# Antibody substitutions against a DUF6970 domain-containing protein

The target was a DUF6970 domain-containing protein from Bacteroidota: MKPWSFITVLSLLVVISCKKEDGLPKDIPDCLRQTIETAKQNEYGIEEVVEYEYQGQIVYAHTPSSKIADAATPIYDVTCNYVCSVGGFGGPMISQCNGENFFDKAIKKRVIWTR

Starting antibody Fv, numbered sequentially along each chain: VH: EVQLVESGGGLIQPGGSLRLSCAASGLYLFFTWMSWVRQAPGKGLEWVSVIDLEVHIEYADSVKGRFTISRDNSKNTLYLQMNSLRAEDTAVYYCARDGPTGNSWGQGTLVTVSS VL: DIQMTQSPSSLSASVGDRVTITCQASQDIDSYLNWYQQKPGKAPKLLIYDASSLQTGVPSRFSGSGSGTDFTFTISSLQPEDIATYYCQQRYSLAGTFGQGTRLEIK

Co-folded model of the target and the binder:
């Protein structure tokens, strides 16, 4: 008698387990993992890191603490290169996500980290 | 309350170097638009440099190539590295945070470039 | 860099007078313009941001108007404590350049 149904369930559970010991997903860029580890040491830094799909690409929003007045939310790609920012205090010559509201156009995928 | 305190000014010979510091409290510098502004004795205000998100950096033509703006976010401190100093760089140097919810300037630090 | 031309360079007026200072940008800067007051030996103080918005705690006798290239700063009724140098600054670009300043004296 083969309990192969238990083996199948175990295999799916192993495949679904997608986090490292630091509590962060295994499938995030290493540069993002390093950024989050640095952010954990700052009281007034990044409050949250959220993954979005934007214009066919995976990007990460680094949400600043709400205590920081006029702060922009920078958006980075999978290589941790700056893409654009939302909000903040600056003139129209500073990039603002293709002249559109990022949060209206991007598809939220998951919260990677919250403080 | 936001406070900005400049230091590192002094008397230096032409061709010398100084590093100015601006220690901040009550805000997190990374997410704020920070500037260096100088004022020669008896003269008007002159914008020197700006930094935001470490990707939006600009310099006045008069200092480009000689001055470098940076910040250490772990110390919440803004820097201005000044190399190849000239007599025309003699001024009080202010660090400034500018925004609708708060406008803060330090008290300034005097740099004198003289033989 | 965007050039900011401020005028007059100095002026004298009596207490109670209406004072007008102008600033002209070398290109369209929309409304991204600040006005500052600086008293001797002190750091500048922001009075007006975004051309016409009064900073918190600034007396209502101070006002600003304009957009595009031509901007006006007004003190509706000059007070003795308004002796200072006034500066405009554009915030349209990263290179946030200042006007040359206007020195205001009381007769």
């Amino acid at each position: 008698m083969k309990p192969w149904s238990f083996i199948t369930v175990l295999s799916l559970l192993v495949v679904i387990s997608c986090k490292k010991e630091d509590g962060l997903p295994k499938d995030i860029p290493d540069c993002l993992r390093q950024t989050i580890e640095t952010a954990k040491q700052n009281e007034y830094g990044i409050e949250e890191v959220v993954e979005y799909e934007y214009q066919g690409q995976i990007v990460y929003a680094h949400t600043p603490s709400s205590k920081i007045a006029d702060a922009a939310t920078p958006i980075y790609d999978v290589t941790c290169n700056y893409v654009c920012s939302v909000g903040g205090f600056g003139g129209p010559m500073i990039s603002q996500c293709n002249g559109e509201n990022f949060f209206d156009k991007a598809i939220k995928k998951r919260v990677i980290w919250t403080r | 309350e936001v406070q900005l305190v400049e230091s590192g000014g002094g008397l230096i010979q032409p061709g010398g170097s100084l590093r100015l510091s601006c220690a901040a409290s009550g805000l997190y510098l990374f997410f704020t638009w920070m500037s260096w502004v100088r004022q020669a004795p008896g003269k008007g205000l002159e914008w020197v440099s700006v930094i935001d998100l470490e990707v939006h950096i600009e310099y006045a033509d008069s200092v480009k190539g000689r001055f470098t703006i940076s910040r250490d976010n772990s110390k919440n401190t803004l820097y201005l590295q000044m190399n190849s100093l000239r007599a025309e760089d003699t001024a009080v140097y202010y660090c400034a945070r500018d925004g609708p919810t708060g406008n803060s300037w330090g008290q300034g630090t005097l740099v004198t470039v003289s033989s | 860099d965007i050039q900011m031309t401020q005028s007059p360079s100095s002026l004298s007026a009596s207490v109670g007078d209406r004072v007008t200072i102008t600033c002209q940008a070398s290109q369209d800067i929309d409304s991204y313009l600040n006005w500052y007051q600086q008293k001797p030996g002190k750091a500048p103080k922001l009075l007006i941001y975004d051309a016409s918005s009064l900073q918190t705690g600034v007396p209502s006798r101070f006002s600003g108007s304009g957009s595009g290239t031509d901007f006006t700063f007004t003190i509706s009724s000059l007070q003795p404590e308004d002796i200072a140098t006034y500066y405009c600054q554009q915030r349209y670009s990263l290179a946030g350049t200042f006007g040359q300043g206007t020195r205001l004296e009381i007769k």

All structures and outcomes here came from computational prediction, and none was confirmed by experiment.

## 1. VL R91Y

VL R91, in CDR-L3, made a backbone-to-backbone hydrogen bond with target G91. With tyrosine there, the mutant outperformed the starting design in silico and became the template for further substitutions. Y91 packed against target F89, suggesting that an aromatic ring suited this nonpolar neighbour better than a charged side chain did.

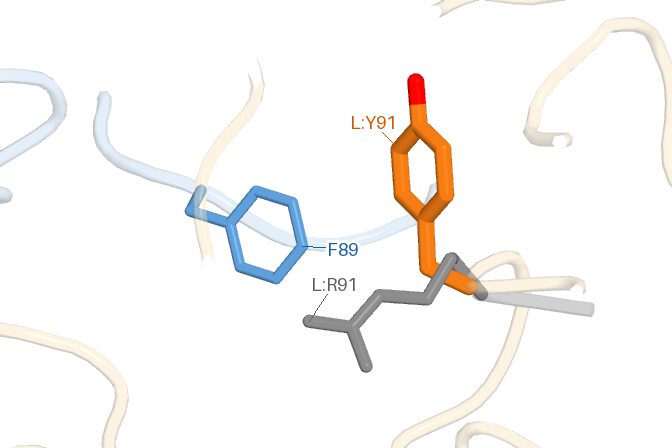
VL R91Y beside target F89, with the old side chain in gray, the new one in orange and target residues in blue. Dashes in these pictures mark polar contacts in a single prediction; a bond that most other predictions lack is treated as absent in the text.

## 2. VH P100K

VH P100, in CDR-H3, rested against target D70 and F89. The lysine mutant was more likely to bind, by the model, and took over as the template.

K100 kept the F89 contact and hydrogen-bonded to D70 through its backbone. VH W33 gained contact with target G90, while VH T101 lost its hydrogen bond to D70. Lysine offers a backbone NH that proline lacks, and its positive charge may also have suited the acidic D70, although no salt bridge appeared.

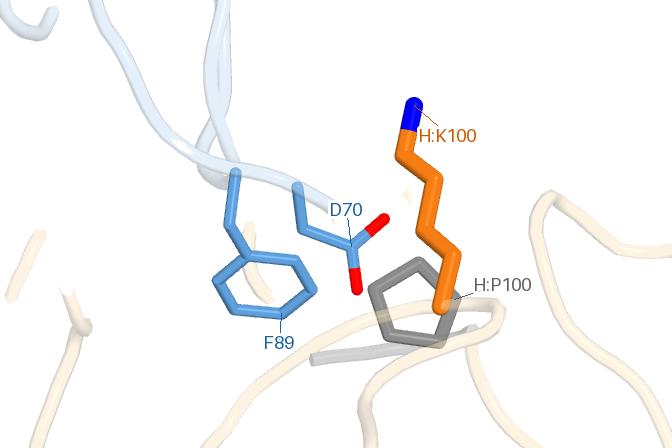
VH P100K with target D70 and F89.

## 3. VH E54D + G102E

VH E54, in CDR-H2, had no stable contact with the target, and VH G102, in CDR-H3, hydrogen-bonded through its backbone to target D70. Together the substitutions outperformed the template in silico, and both were carried forward.

D54 also made no lasting contact, whereas E102 lay against target A69. VH H56 gained a hydrogen bond to the backbone of target I94, and VH Y28 traded target N42 for E43 and I68. The benefit may have come from this wider settling of the loops, and neither substitution could be credited separately.

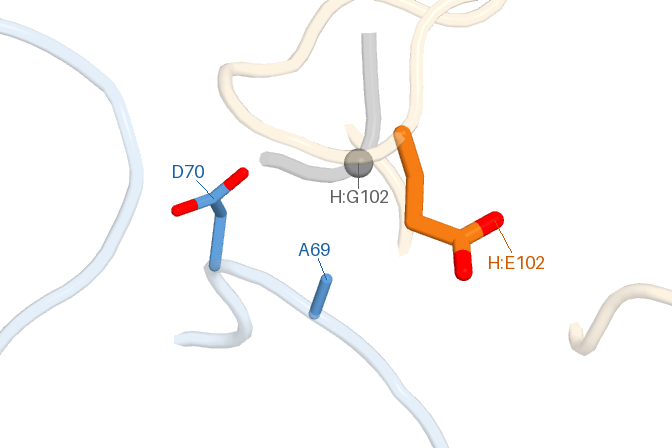
VH G102E with target A69 and D70.

## 4. VH H56F + T101L

VH H56, in CDR-H2, hydrogen-bonded to target Y82 and the I94 backbone, and also packed on I94. VH T101, in CDR-H3, only grazed target A69 and D70. By the model, this mutant was less likely to bind, so the template stood.

F56 touched Y82 and I94, but a phenyl ring cannot make histidine's hydrogen bonds. L101 packed on A69 and D70, with a backbone hydrogen bond to D70, while VL Y92 lost its backbone bond to target G91. The added packing may not have repaid the lost polar contacts.

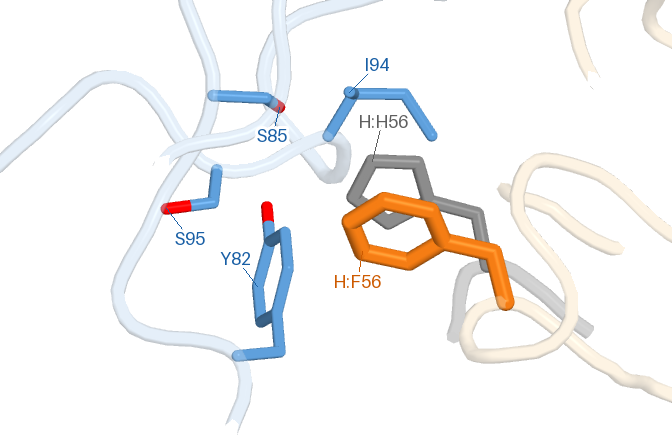
VH H56F with target Y82, S85, I94 and S95.

## 5. VH W33R + H56F

VH W33, in CDR-H1, covered target F89, G90 and I94, while VH H56 held its hydrogen bonds to Y82 and I94. The pair underperformed in silico and was dropped.

R33 retained only F89, adding a hydrogen bond to its backbone, and F56 touched only Y82. VH T101 gained hydrogen bonds to target D70. Both substituted positions had let go of I94, a plausible cost, though the blame could not be divided between them.

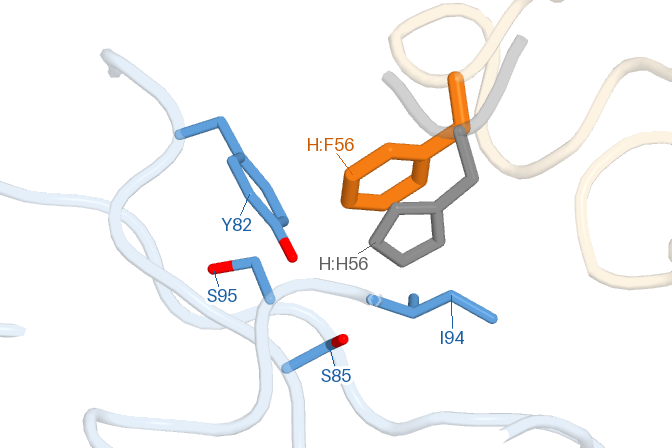
VH H56F with target Y82, S85, I94 and S95.

## 6. VH T101L

This time VH T101, at the fringe of target A69 and D70, was changed alone. The model rated the mutant less likely to bind, and threonine stayed. L101 made the same marginal contacts, leaving the decline unexplained. The result did suggest that H56F need not have caused the whole loss in mutant 4.

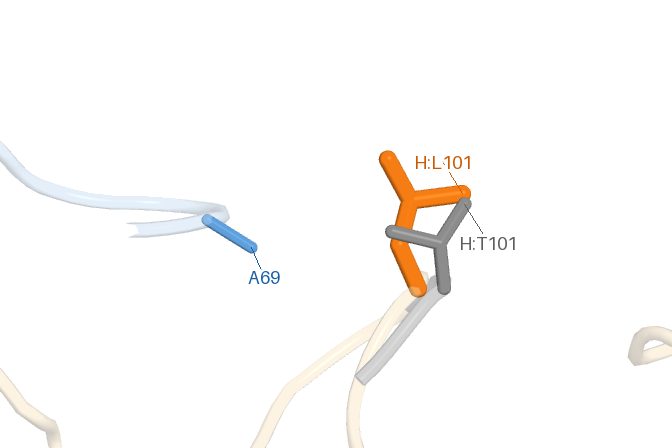
VH T101L beside target A69.

## 7. VL Y91R

In the template, VL Y91 packed on target F89 and shared a backbone hydrogen bond with target G91. Restoring arginine made binding far less likely, by the model, and tyrosine was retained.

R91 kept both contacts, but others disappeared: the bonds from VH H56 and R97 to the backbones of target I94 and A69, and the packing of VL Y32 on target G90. Tyrosine may therefore have helped seat both chains on the target.

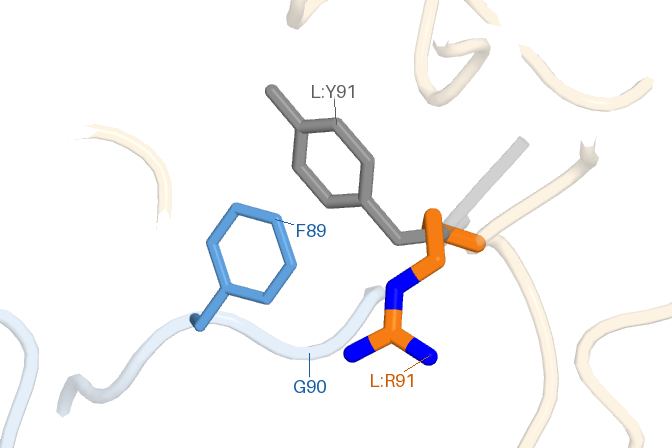
VL Y91R with target F89 and G90.

## 8. VH K100P + VL Y91D

VH K100 touched target D70 and F89 and had a backbone hydrogen bond to D70, while VL Y91 engaged target F89 and G91. This mutant underperformed by a wide margin in silico and was discarded.

P100 kept the packing without the hydrogen bond, and D91 kept only the backbone bond to G91. VH W33 left F89, and VH H56 lost both hydrogen bonds. New contacts from VH F31 to target A71 and A72, and a salt bridge from VH R97 to D70, did not compensate. Both substitutions removed residues that had helped earlier, so both may have contributed.

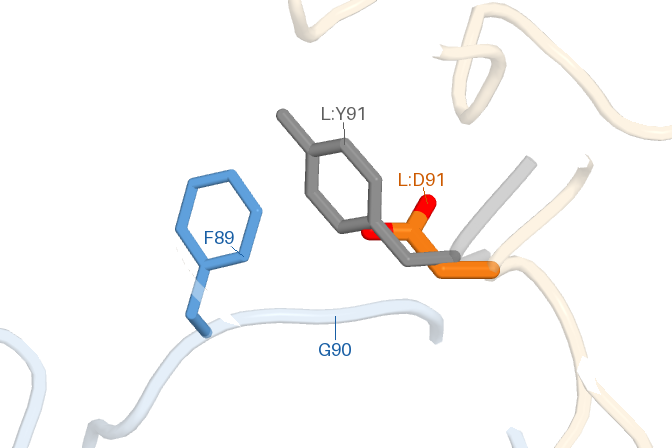
VL Y91D with target F89 and G90.

## 9. VH Y28W

VH Y28, in CDR-H1, lay across target E43, Y44, G45 and I68. Tryptophan underperformed in silico, leaving the template unchanged. W28 kept Y44 and G45 and reached N42, but lost E43 and I68. The larger ring may have fitted awkwardly between these target loops.

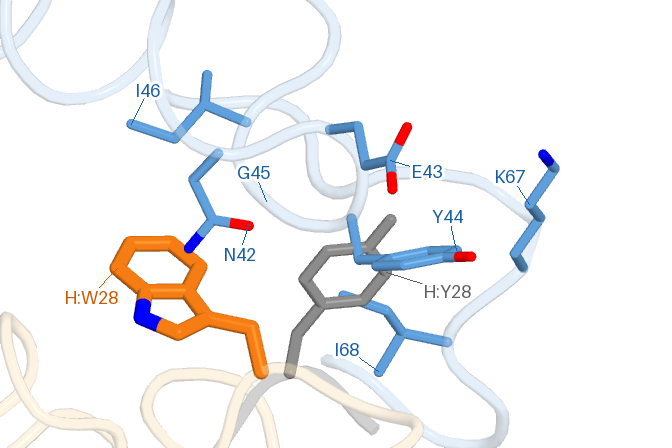
VH Y28W with target N42 through I46, K67 and I68.

## 10. VH L53D + G99F

VH L53, in CDR-H2, packed on target P74, and VH G99, in CDR-H3, just brushed target D70 and F89. The mutant was much less likely to bind, by the model, and was set aside.

The complex could not be modelled confidently, so no new contacts could be assigned. A charge against nonpolar P74 or a bulky ring in place of glycine could each have been disruptive.

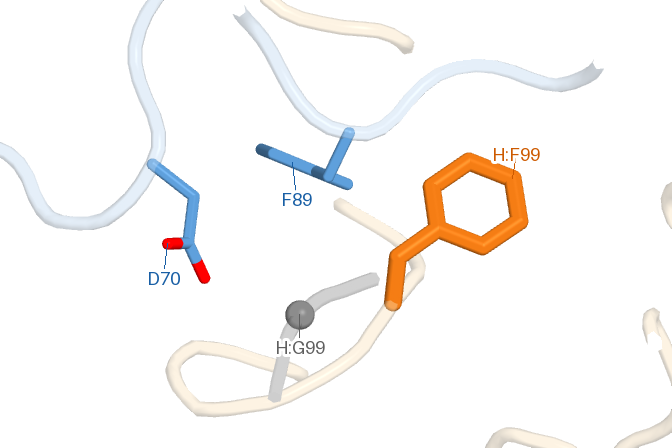
VH G99F with target D70 and F89.

## 11. VH D98E

VH D98, in CDR-H3, sat against target F89. Glutamate performed about equally in silico, and the template kept aspartate. E98 made the same contact, so the position seemed to tolerate a slightly longer acidic side chain.

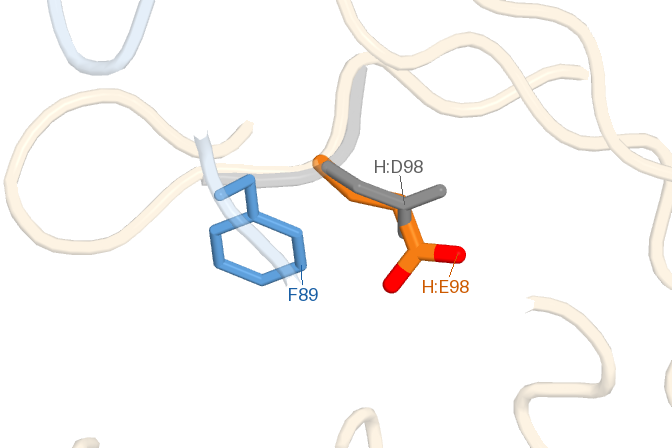
VH D98E beside target F89.

## 12. VH K100H

Histidine replaced VH K100, which contacted target D70 and F89. By the model, binding became less likely, and lysine remained.

H100 preserved that packing and the backbone bond to D70, and VH F31 even gained target A71. The contacts did not account for the decline. Histidine is shorter and mostly uncharged at neutral pH, so it may have complemented D70 less well.

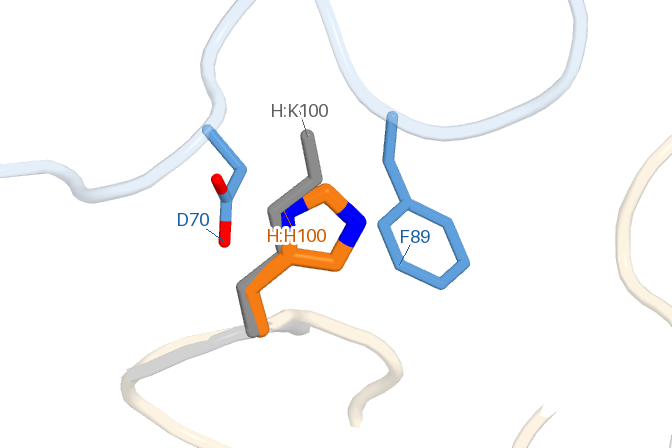
VH K100H with target D70 and F89.

## 13. VH K100L

Leucine was tried at the same VH position, where lysine met target D70 and F89. It underperformed heavily in silico and was not kept.

L100 also preserved the local contacts, though VH H56 lost its bond to the target I94 backbone. A backbone NH was evidently not enough. Lysine's advantage over proline, histidine and leucine was consistent with a preference for a long, positive side chain near D70.

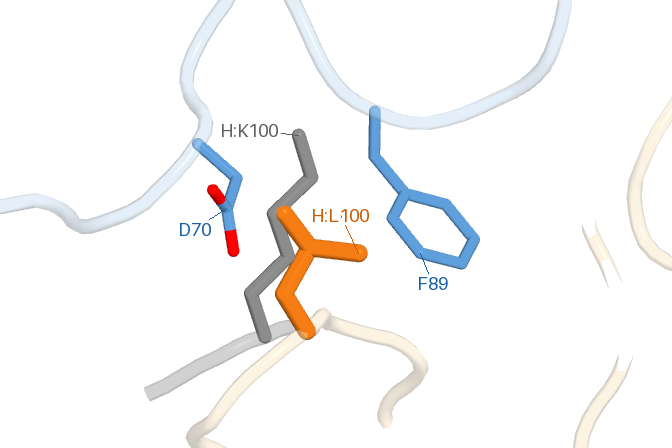
VH K100L with target D70 and F89.

## 14. VH Y28A

This substitution removed the ring of VH Y28, which spanned target E43, Y44, G45 and I68. The mutant was about as likely to bind as the template, by the model, and was not adopted.

A28 touched only Y44. Tyrosine's broad contact thus seemed to contribute little, and the tryptophan penalty in mutant 9 more probably reflected excess bulk than lost packing.

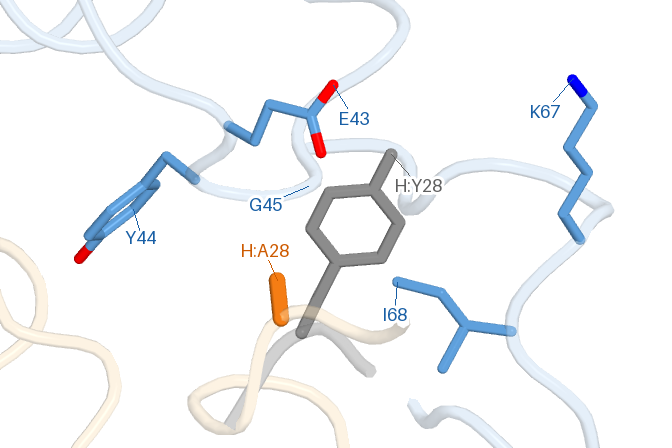
VH Y28A with target E43, Y44, G45, K67 and I68.

## 15. VH L53I + D98Y

VH L53 rested on target P74, and VH D98 on target F89. In silico the mutant greatly underperformed the template, which was retained.

I53 kept P74 and added target Y82, while Y98 still touched F89. VH F31 and W33 gained hydrogen bonds to the backbones of target A72 and F89. However, F31 left target I68, and VH H56 lost both hydrogen bonds, merely packing on Y82 instead. Either isoleucine's branching or tyrosine's bulk might have shifted the loops.

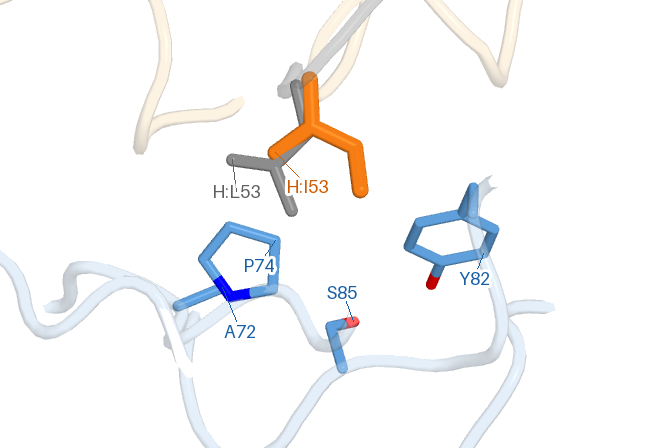
VH L53I with target A72, P74, Y82 and S85.

## What the target wants from a binder

The best design was mutant 3, carrying VL R91Y and VH E54D + P100K + G102E. It was far more likely to bind than the starting design, by the model, and its interface was predicted with confidence.

Final sequence: VH: EVQLVESGGGLIQPGGSLRLSCAASGLYLFFTWMSWVRQAPGKGLEWVSVIDLDVHIEYADSVKGRFTISRDNSKNTLYLQMNSLRAEDTAVYYCARDGKTENSWGQGTLVTVSS VL: DIQMTQSPSSLSASVGDRVTITCQASQDIDSYLNWYQQKPGKAPKLLIYDASSLQTGVPSRFSGSGSGTDFTFTISSLQPEDIATYYCQQYYSLAGTFGQGTRLEIK

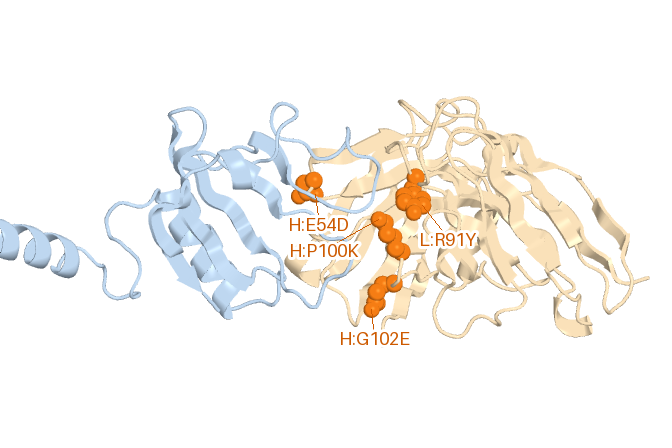
The final complex, with the target in pale blue, the binder in pale orange and side chains that differ from the start as orange spheres.

The predictions favored surrounding the target's F89 to I94 loop, with tyrosine at VL 91 and tryptophan at VH 33 against F89. Beside target D70 they favored lysine at VH 100. Histidine at VH 56 anchored target Y82 and I94, and every mutant seen to lose its bond to I94 underperformed, although the position was never changed alone. VH D54 and E102 were supported only as a pair.

VH F31, V55 and R97 and VL Y32, Y92 and L94 also lined the modelled interface, but their preferences went untested. VH 28 tolerated alanine, and VH 98 accepted either acidic residue.

The predictions argued against arginine at VL 91, proline, histidine or leucine at VH 100, leucine at VH 101 and tryptophan at VH 28. VL Y91D and VH W33R, H56F, L53D, L53I, G99F and D98Y appeared only in underperforming pairs, so they warrant caution without being individually ruled out.